User: Which surface of the target, a bacterial ABM domain-containing protein, does this nanobody cover?

Target sequence: MEVFCVTVEYEGVRPSDNYTSFTLWATLEGARRALKQERKDILKKPGWSEDTIEADEDDRFSATIDEYYSESYNVTISKEPVHE

Starting nanobody: QVQLVESGGGLVQAGGSLRLSCAVSGRTSSIALMGWFRQAPGKEREFVATIVTFIGKTLYADSVKGRFTISRDTAKNMVFLQMNSLKIEDTALYYCAVAERALGIPLNGPESYDYWGQGTQVTVSS

Predicted complex (target, then binder):
């Protein structure tokens, strides 16, 4: 069985605003759909737009706002080893 | 129809260690996630660690990485949290939680977990 993990990482202006989210998917296609949904949701947030994108790939999305302080989103897909 | 009972909490000095246990009973064959959360007074419930049963993957909150270790005893349906190098900010009520699903849900989200214990208090003193 192959399992894919979608990791969403947000680094905010204050460390207390940082978060990480993990989801598991049975197929790469499912994980890519989840990443696309995260991309869509992030770009709807105030201050985030196509201009803030730094990486926009099938298995990796990142965006950064760097005016006075840095804020970033990183969304990645990783394949998880199956031990049984 | 799953019951969880936590144990092993107590008072410990900063820098010390504690081991939490959670006994899981009832319909345990479909459990896909076993994890620990904690809640300090006036704060939201916070993810600590989880293990994905069918792949053995462990995940930790950044604040506990390198200090806490989650493990399980499959034969006895138990999950453990070894807590080392304890800090005052680790003071909280610690909850064991399990879920019947692990796919398509946030593994570190409390809303992803179906069954919860009543919690065991951990108090770290200076």
């Amino acid at each position: 069985m192959e399992v894919f993990c979608v990791t969403v990482e947000y680094e905010g202006v204050r460390p207390s605003d940082n978060y990480t989210s993990f989801t598991l998917w049975a197929t790469l296609e499912g994980a890519r759909r989840a990443l696309k949904q995260e991309r869509k949701d992030i770009l709807k947030k105030p201050g985030w737009s196509e201009d803030t994108i730094e990486a926009d790939e099938d298995d990796r999305f990142s965006a950064t706002i760097d005016e006075y302080y840095s804020e970033s989103y990183n969304v990645t897909i990783s394949k998880e080893p199956v031990h049984e | 129809q799953v019951q969880l009972v936590e144990s092993g909490g107590g008072l410990v000095q900063a820098g010390g260690s504690l081991r939490l246990s959670c006994a899981v009973s009832g319909r345990t064959s479909s459990i896909a996630l076993m994890g620990w959360f904690r809640q300090a007074p006036g704060k939201e419930r916070e993810f600590v660690a989880t293990i994905v049963t069918f792949i053995g993957k462990t995940l930790y909150a950044d604040s506990v990485k390198g200090r806490f270790t989650i493990s399980r005893d499959t034969a006895k349906n138990m999950v453990f949290l070894q807590m080392n190098s304890l800090k005052i900010e680790d003071t909280a009520l610690y909850y064991c939680a399990v879920a019947e699903r692990a796919l398509g849900i946030p593994l570190n989200g409390p809303e992803s977990y179906d069954y919860w214990g009543q919690g065991t208090q951990v108090t770290v003193s200076s």

Advisor: It covers the target strand from T20 to W25, with nearby M1, E80 and V82. The nanobody's CDR3 loop makes backbone hydrogen bonds along that strand, while CDR2 lies against F22, L24 and the residues near the target's ends. Numbering is sequential along each chain and follows no antibody scheme. Every structure and binding outcome here is computed, and none is measured.

User: Each variant is compared with the parent, the best design so far. What does L103->W in CDR3 do?

Advisor: Predicted binding is greatly improved. Leucine touches target L24 and W25, and tryptophan keeps both while also reaching V3 and A26. Its broad ring probably covers more of this nonpolar patch. This variant becomes the parent.

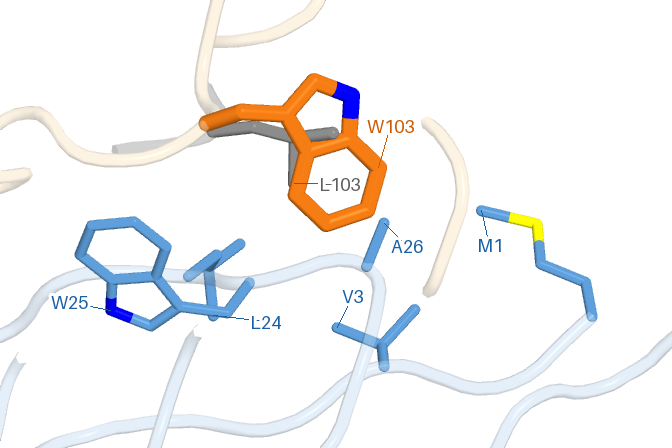
L103->W beside target V3, L24, W25 and A26, with the old side chain gray, the new one orange and target residues blue. In every panel, a dashed line is a polar contact in that particular model; only those that persist from model to model count as bonds in the text.

User: What about K57->Q in CDR2?

Advisor: It is predicted to bind more weakly. Lysine forms a salt bridge with target E80, whereas neutral glutamine touches it and offers a hydrogen bond. The binder's I55 also loses E80, though it gains a backbone bond to target H83. The missing charge is a likely cost, and K57 stays.

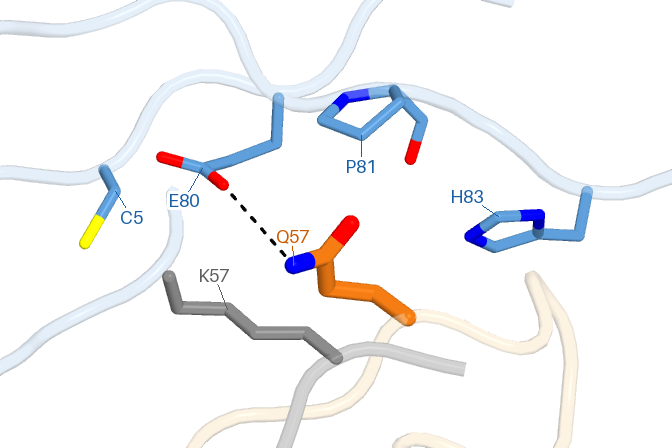
K57->Q with target C5, E80, P81 and H83.

User: And F54->Y, in the same loop?

Advisor: That swap is expected to hurt badly. Phenylalanine rests against target M1, but tyrosine only grazes E84. The binder's I55 loses target E80, and new contacts from its N108 to target F22 do not compensate. The added hydroxyl may be hard to accommodate here.

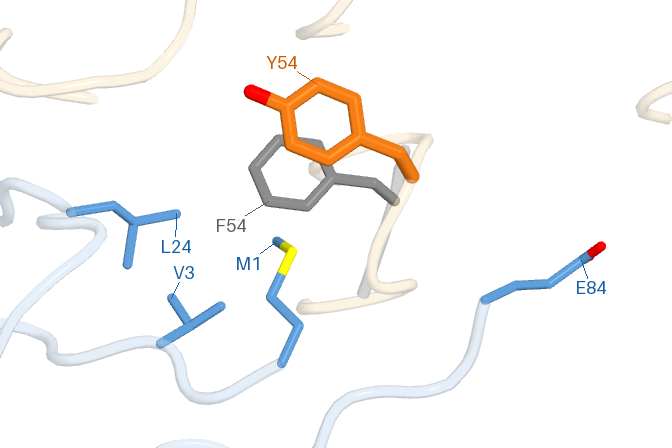
F54->Y with target M1, V3, L24 and E84.

User: How does L107->F in CDR3 fare?

Advisor: This variant is expected to be a much weaker binder. Like leucine, phenylalanine touches target F22 and L24 and keeps the backbone bond to F22. The changes lie in CDR2, where V52 loses target L24 while F54 picks up L24, V82 and a backbone bond to H83. The larger ring may disturb how the loops share L24, though the contacts alone do not explain so large a drop.

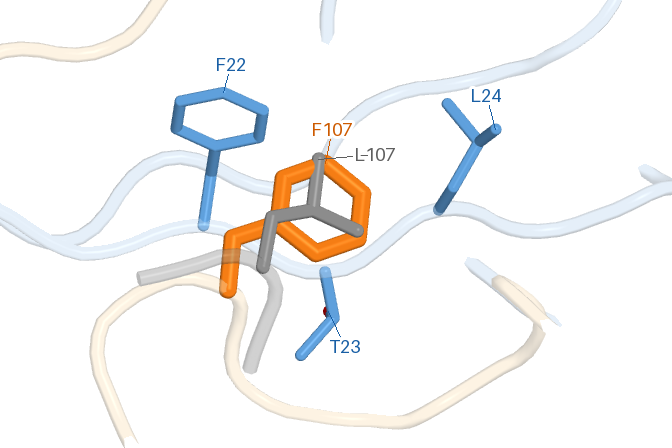
L107->F with target F22, T23 and L24.

User: What happens with F54->L?

Advisor: Predicted binding is reduced. Leucine still meets target M1, as phenylalanine does, but the binder's neighboring I55 loses target E80. A nonpolar side chain alone seems insufficient, perhaps because the shape of residue 54 helps position the loop.

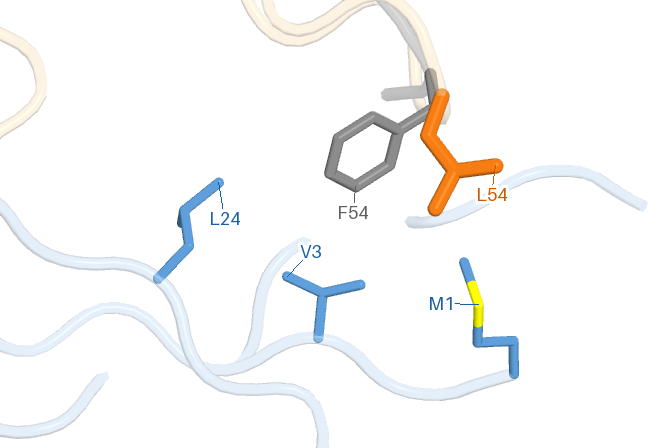
F54->L with target M1, V3 and L24.

User: Does K57->R change anything?

Advisor: It is predicted to be harmful. Arginine keeps the salt bridge to target E80 but loses the close packing that lysine has against it. Taken with the glutamine variant, this suggests that both the charge and the fit of lysine matter.

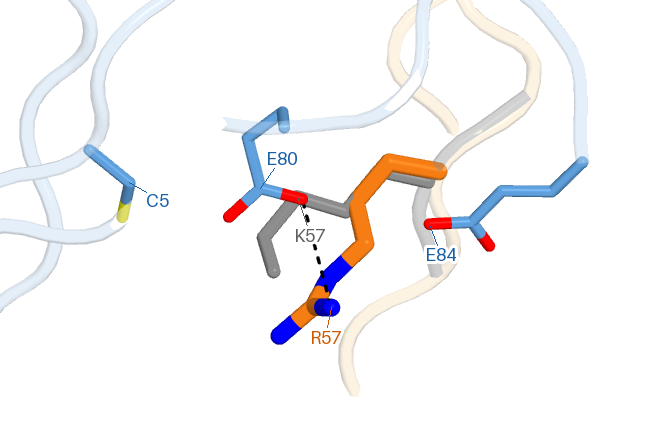
K57->R with target C5, E80 and E84.

User: How about F54->H?

Advisor: The variant is predicted to bind far more weakly. Histidine gives up the contact with target M1 and only brushes H83, and the binder's I55 again loses target E80. As with tyrosine, a more polar ring appears to be a poor substitute for phenylalanine.

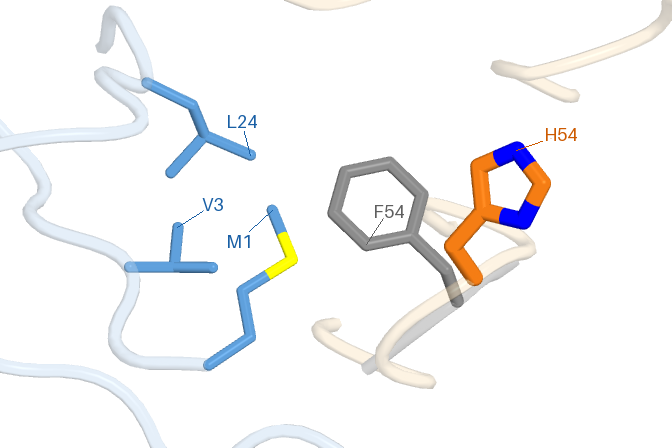
F54->H with target M1, V3 and L24.

User: What comes of W103->D?

Advisor: Predicted binding is sharply reduced. Tryptophan spans target V3, L24, W25 and A26, whereas the aspartate variant has no reliable placement, so its contacts cannot be read. A short, charged side chain would plausibly be costly to bury against this nonpolar patch.

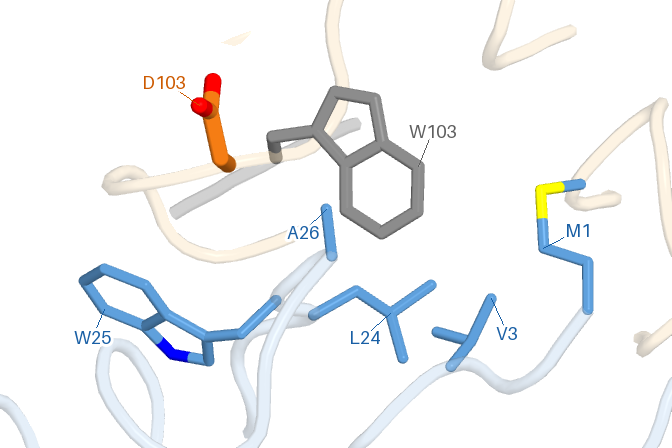
W103->D with target M1, V3, L24, W25 and A26.

User: And V52->L in CDR2?

Advisor: It is expected to hurt a great deal. Both side chains touch target L24, and the binder's N108 even gains packing and a hydrogen bond with target F22. The contacts do not account for the loss, although space beside L24 may be too tight for a longer side chain.

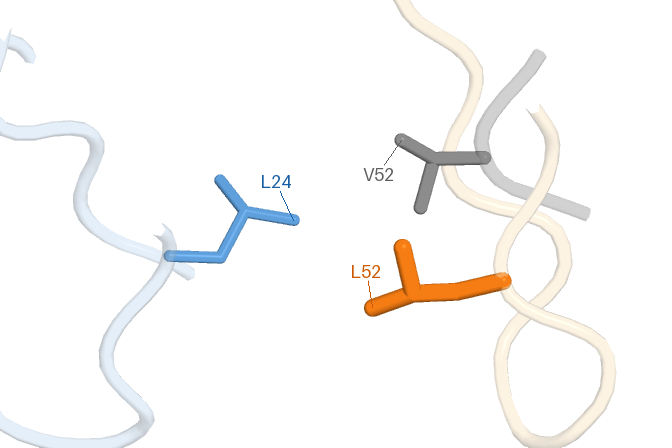
V52->L with target L24.

User: What does I55->R do in that loop?

Advisor: This swap is predicted to be very harmful. In the parent, isoleucine lies against target V3, E80 and V82. With arginine, the model cannot place the binder with confidence. Although acidic E80 is close, the flanking valines probably suit a compact nonpolar side chain better than a long charged one.

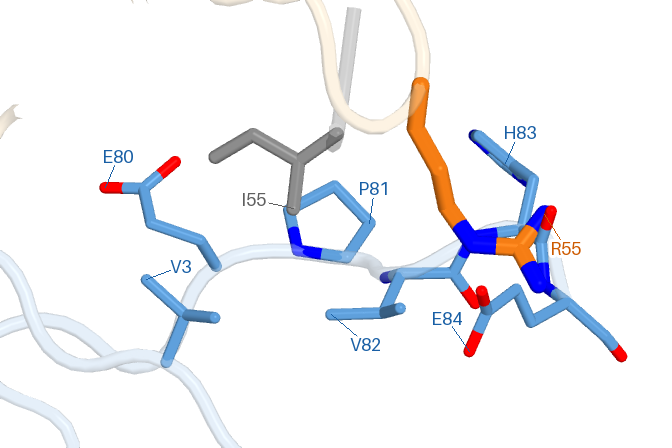
I55->R, with the variant laid onto the parent's pose, near target V3, E80, V82 and H83.

User: What if the side chain is removed, as in F54->G?

Advisor: A weaker binder is expected. Glycine makes no lasting contact, and the binder's I55 takes over target M1 while losing E80. The binder's V52 loses target L24 and its L107 stops packing against F22, while P106 gains target T23 and N108 bonds to the F22 backbone. This rearrangement may partly cushion the loss, since glycine costs less than tyrosine or histidine.

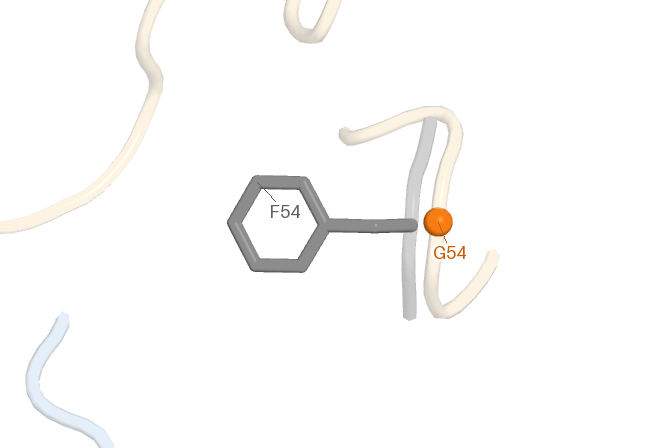
F54->G, with the parent laid onto the new pose and no target residue near enough to draw.

User: How does N108->H in CDR3 turn out?

Advisor: Predicted binding is reduced. Asparagine hydrogen-bonds to the backbone of target T20, while histidine simply leans on S21. The binder's F54 gains target V3, but that is not enough. The small amide probably has a better geometry for bonding to the strand.

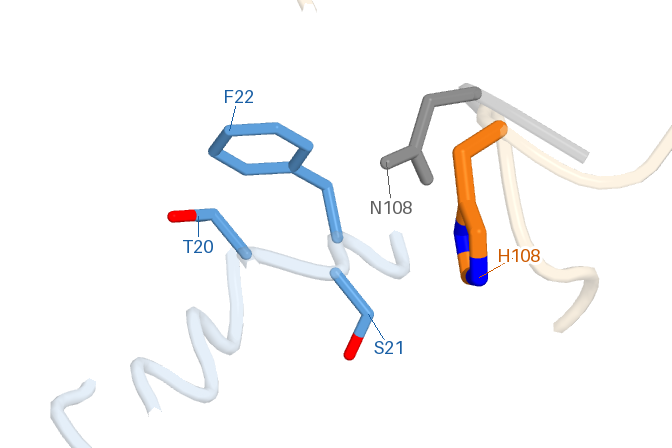
N108->H with target T20, S21 and F22.

User: And G104->P, also in CDR3?

Advisor: The variant is predicted to bind more tightly. Glycine's backbone bond to target L24 disappears, but the proline ring settles against T23 and W25. The binder's F54 also gains target V3, V82 and a backbone bond to H83. Added packing and a stiffer loop may outweigh the lost bond. This becomes the parent, carrying W103 and P104.

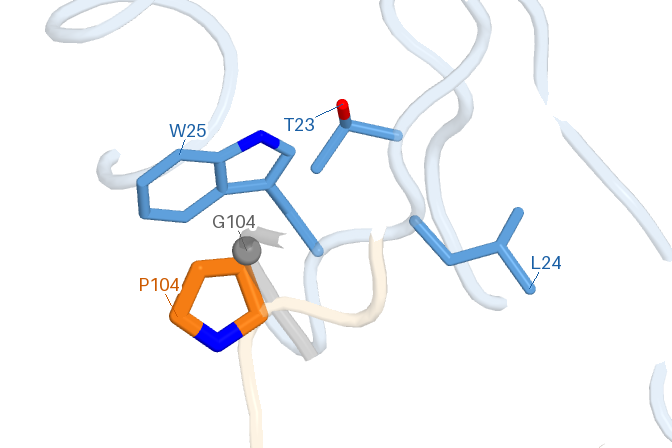
G104->P with target T23, L24 and W25.

User: What does F54->Y do on this parent?

Advisor: Again, predicted binding is greatly reduced. Phenylalanine now touches target V3 and V82 and makes a backbone bond to H83. Tyrosine loses all of these and only skims H83 and E84. The same result on both parents strengthens the inference that the hydroxyl does not fit.

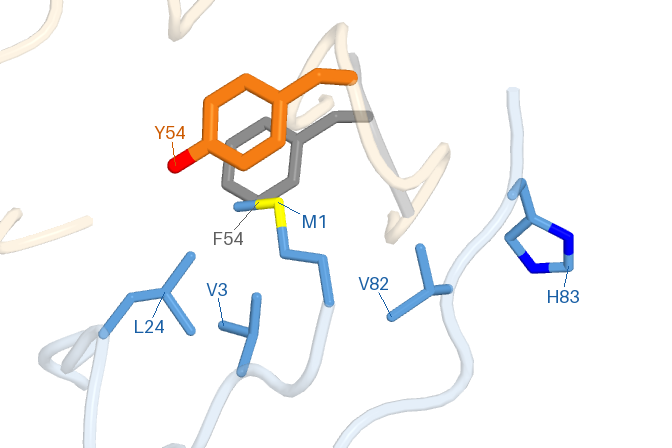
F54->Y with target M1, V3, L24, V82 and H83.

User: And F54->V?

Advisor: It is expected to be a far weaker binder. Valine keeps the backbone bond to target H83 but no longer reaches V3 or V82, so that bond alone seems insufficient. Size cannot be the whole explanation, because glycine costs less, albeit on the earlier parent.

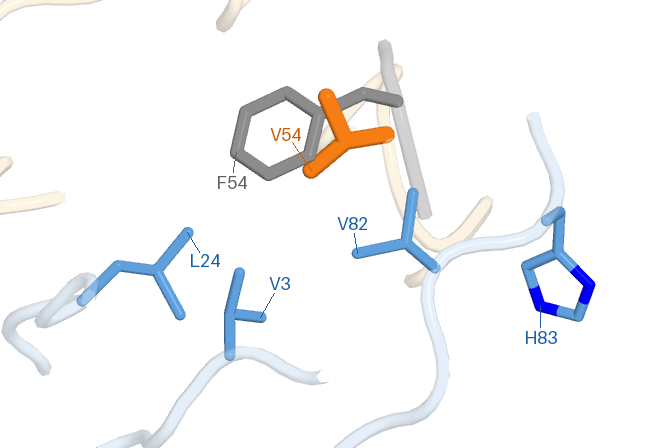
F54->V with target V3, L24, V82 and H83.

User: What is the outcome of V52->M?

Advisor: The swap is expected to hurt. Methionine touches target L24 just as valine does, and the binder's F54 gains L24 too, so no lost contact explains the result. Leucine and methionine are both longer than valine, which is consistent with limited room here.

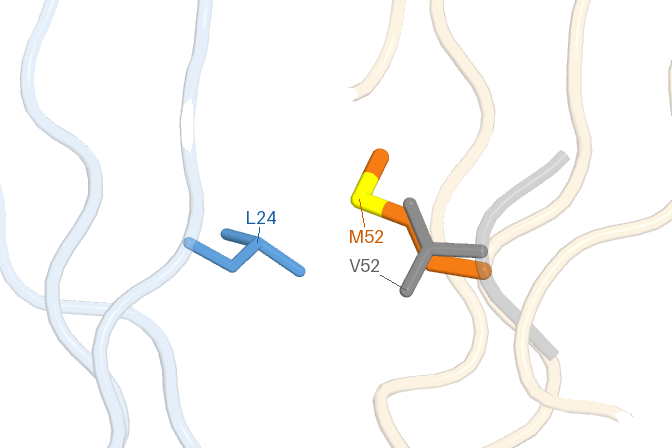
V52->M with target L24.

User: How does L59->Y in CDR2 do?

Advisor: Predicted binding is improved. Tyrosine sits against target F22, as leucine does. Meanwhile the binder's framework residue D62 comes to touch target Y19 and hydrogen-bonds to both the side chain and backbone of T20. The aromatic pairing may fit better and help bring the framework toward the strand. Y59 joins W103 and P104 in the parent.

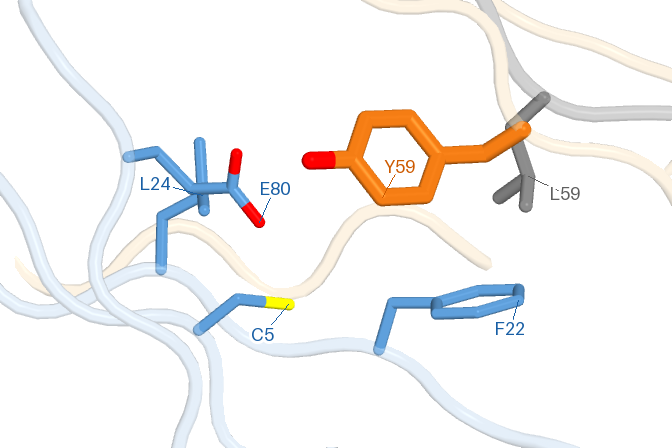
L59->Y with target C5, F22, L24 and E80.

User: What about W103->S?

Advisor: It is predicted to bind more weakly. Serine makes a hydrogen bond to the backbone of target A26 but gives up tryptophan's packing against V3, L24, W25 and A26. That bond apparently cannot replace broad nonpolar coverage, so W103 stays.

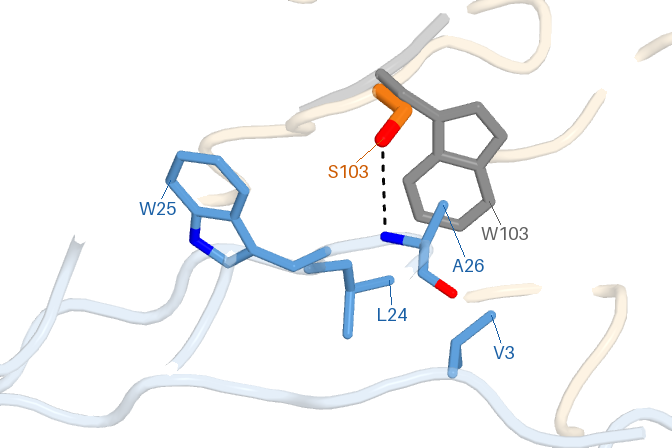
W103->S with target V3, L24, W25 and A26.

User: Which design comes out best overall?

Advisor: The one combining L103->W, G104->P and L59->Y. It is predicted to bind much more tightly than the starting nanobody, and its interface is modelled with confidence.

Final sequence: QVQLVESGGGLVQAGGSLRLSCAVSGRTSSIALMGWFRQAPGKEREFVATIVTFIGKTYYADSVKGRFTISRDTAKNMVFLQMNSLKIEDTALYYCAVAERAWPIPLNGPESYDYWGQGTQVTVSS

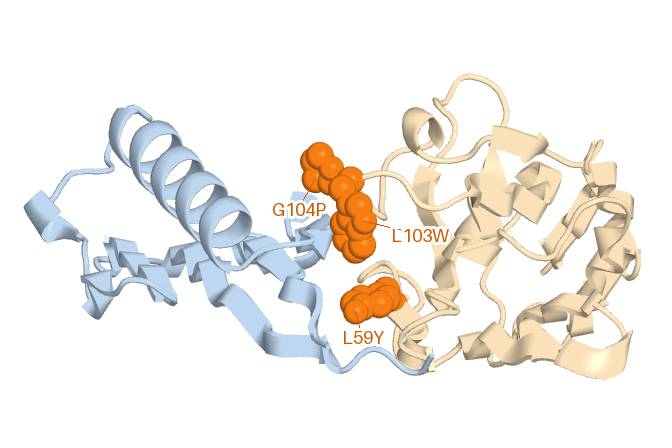
The whole final complex, with the target pale blue, the binder pale orange and the side chains that differ from the start as orange spheres.

User: So what does this target want from a binder?

Advisor: The predictions favor a CDR3 that follows the target strand and covers its nonpolar side chains. In the final model, the binder's I105 and L107 pair backbone to backbone with target L24 and F22, and its N108 and D62 add hydrogen bonds around target T20. Binder position 103 does best with a large aromatic across target V3, L24, W25 and A26, and 104 with proline against W25. Leucine is preferred at 107 and a small amide at 108.

In CDR2, they favor compact valine at 52 against target L24, phenylalanine at 54 against V3 and V82, and isoleucine at 55 beside E80 and V82. Lysine at 57 supplies both charge and packing for target E80, and tyrosine at 59 suits F22.

They disfavor small polar residues at 103, arginine at 55 or 57, glutamine at 57, histidine at 108, and the bulkier side chains tried at 52 and 107. Every replacement tried for the binder's F54 lowers predicted binding, so even a swap that looks conservative deserves caution there.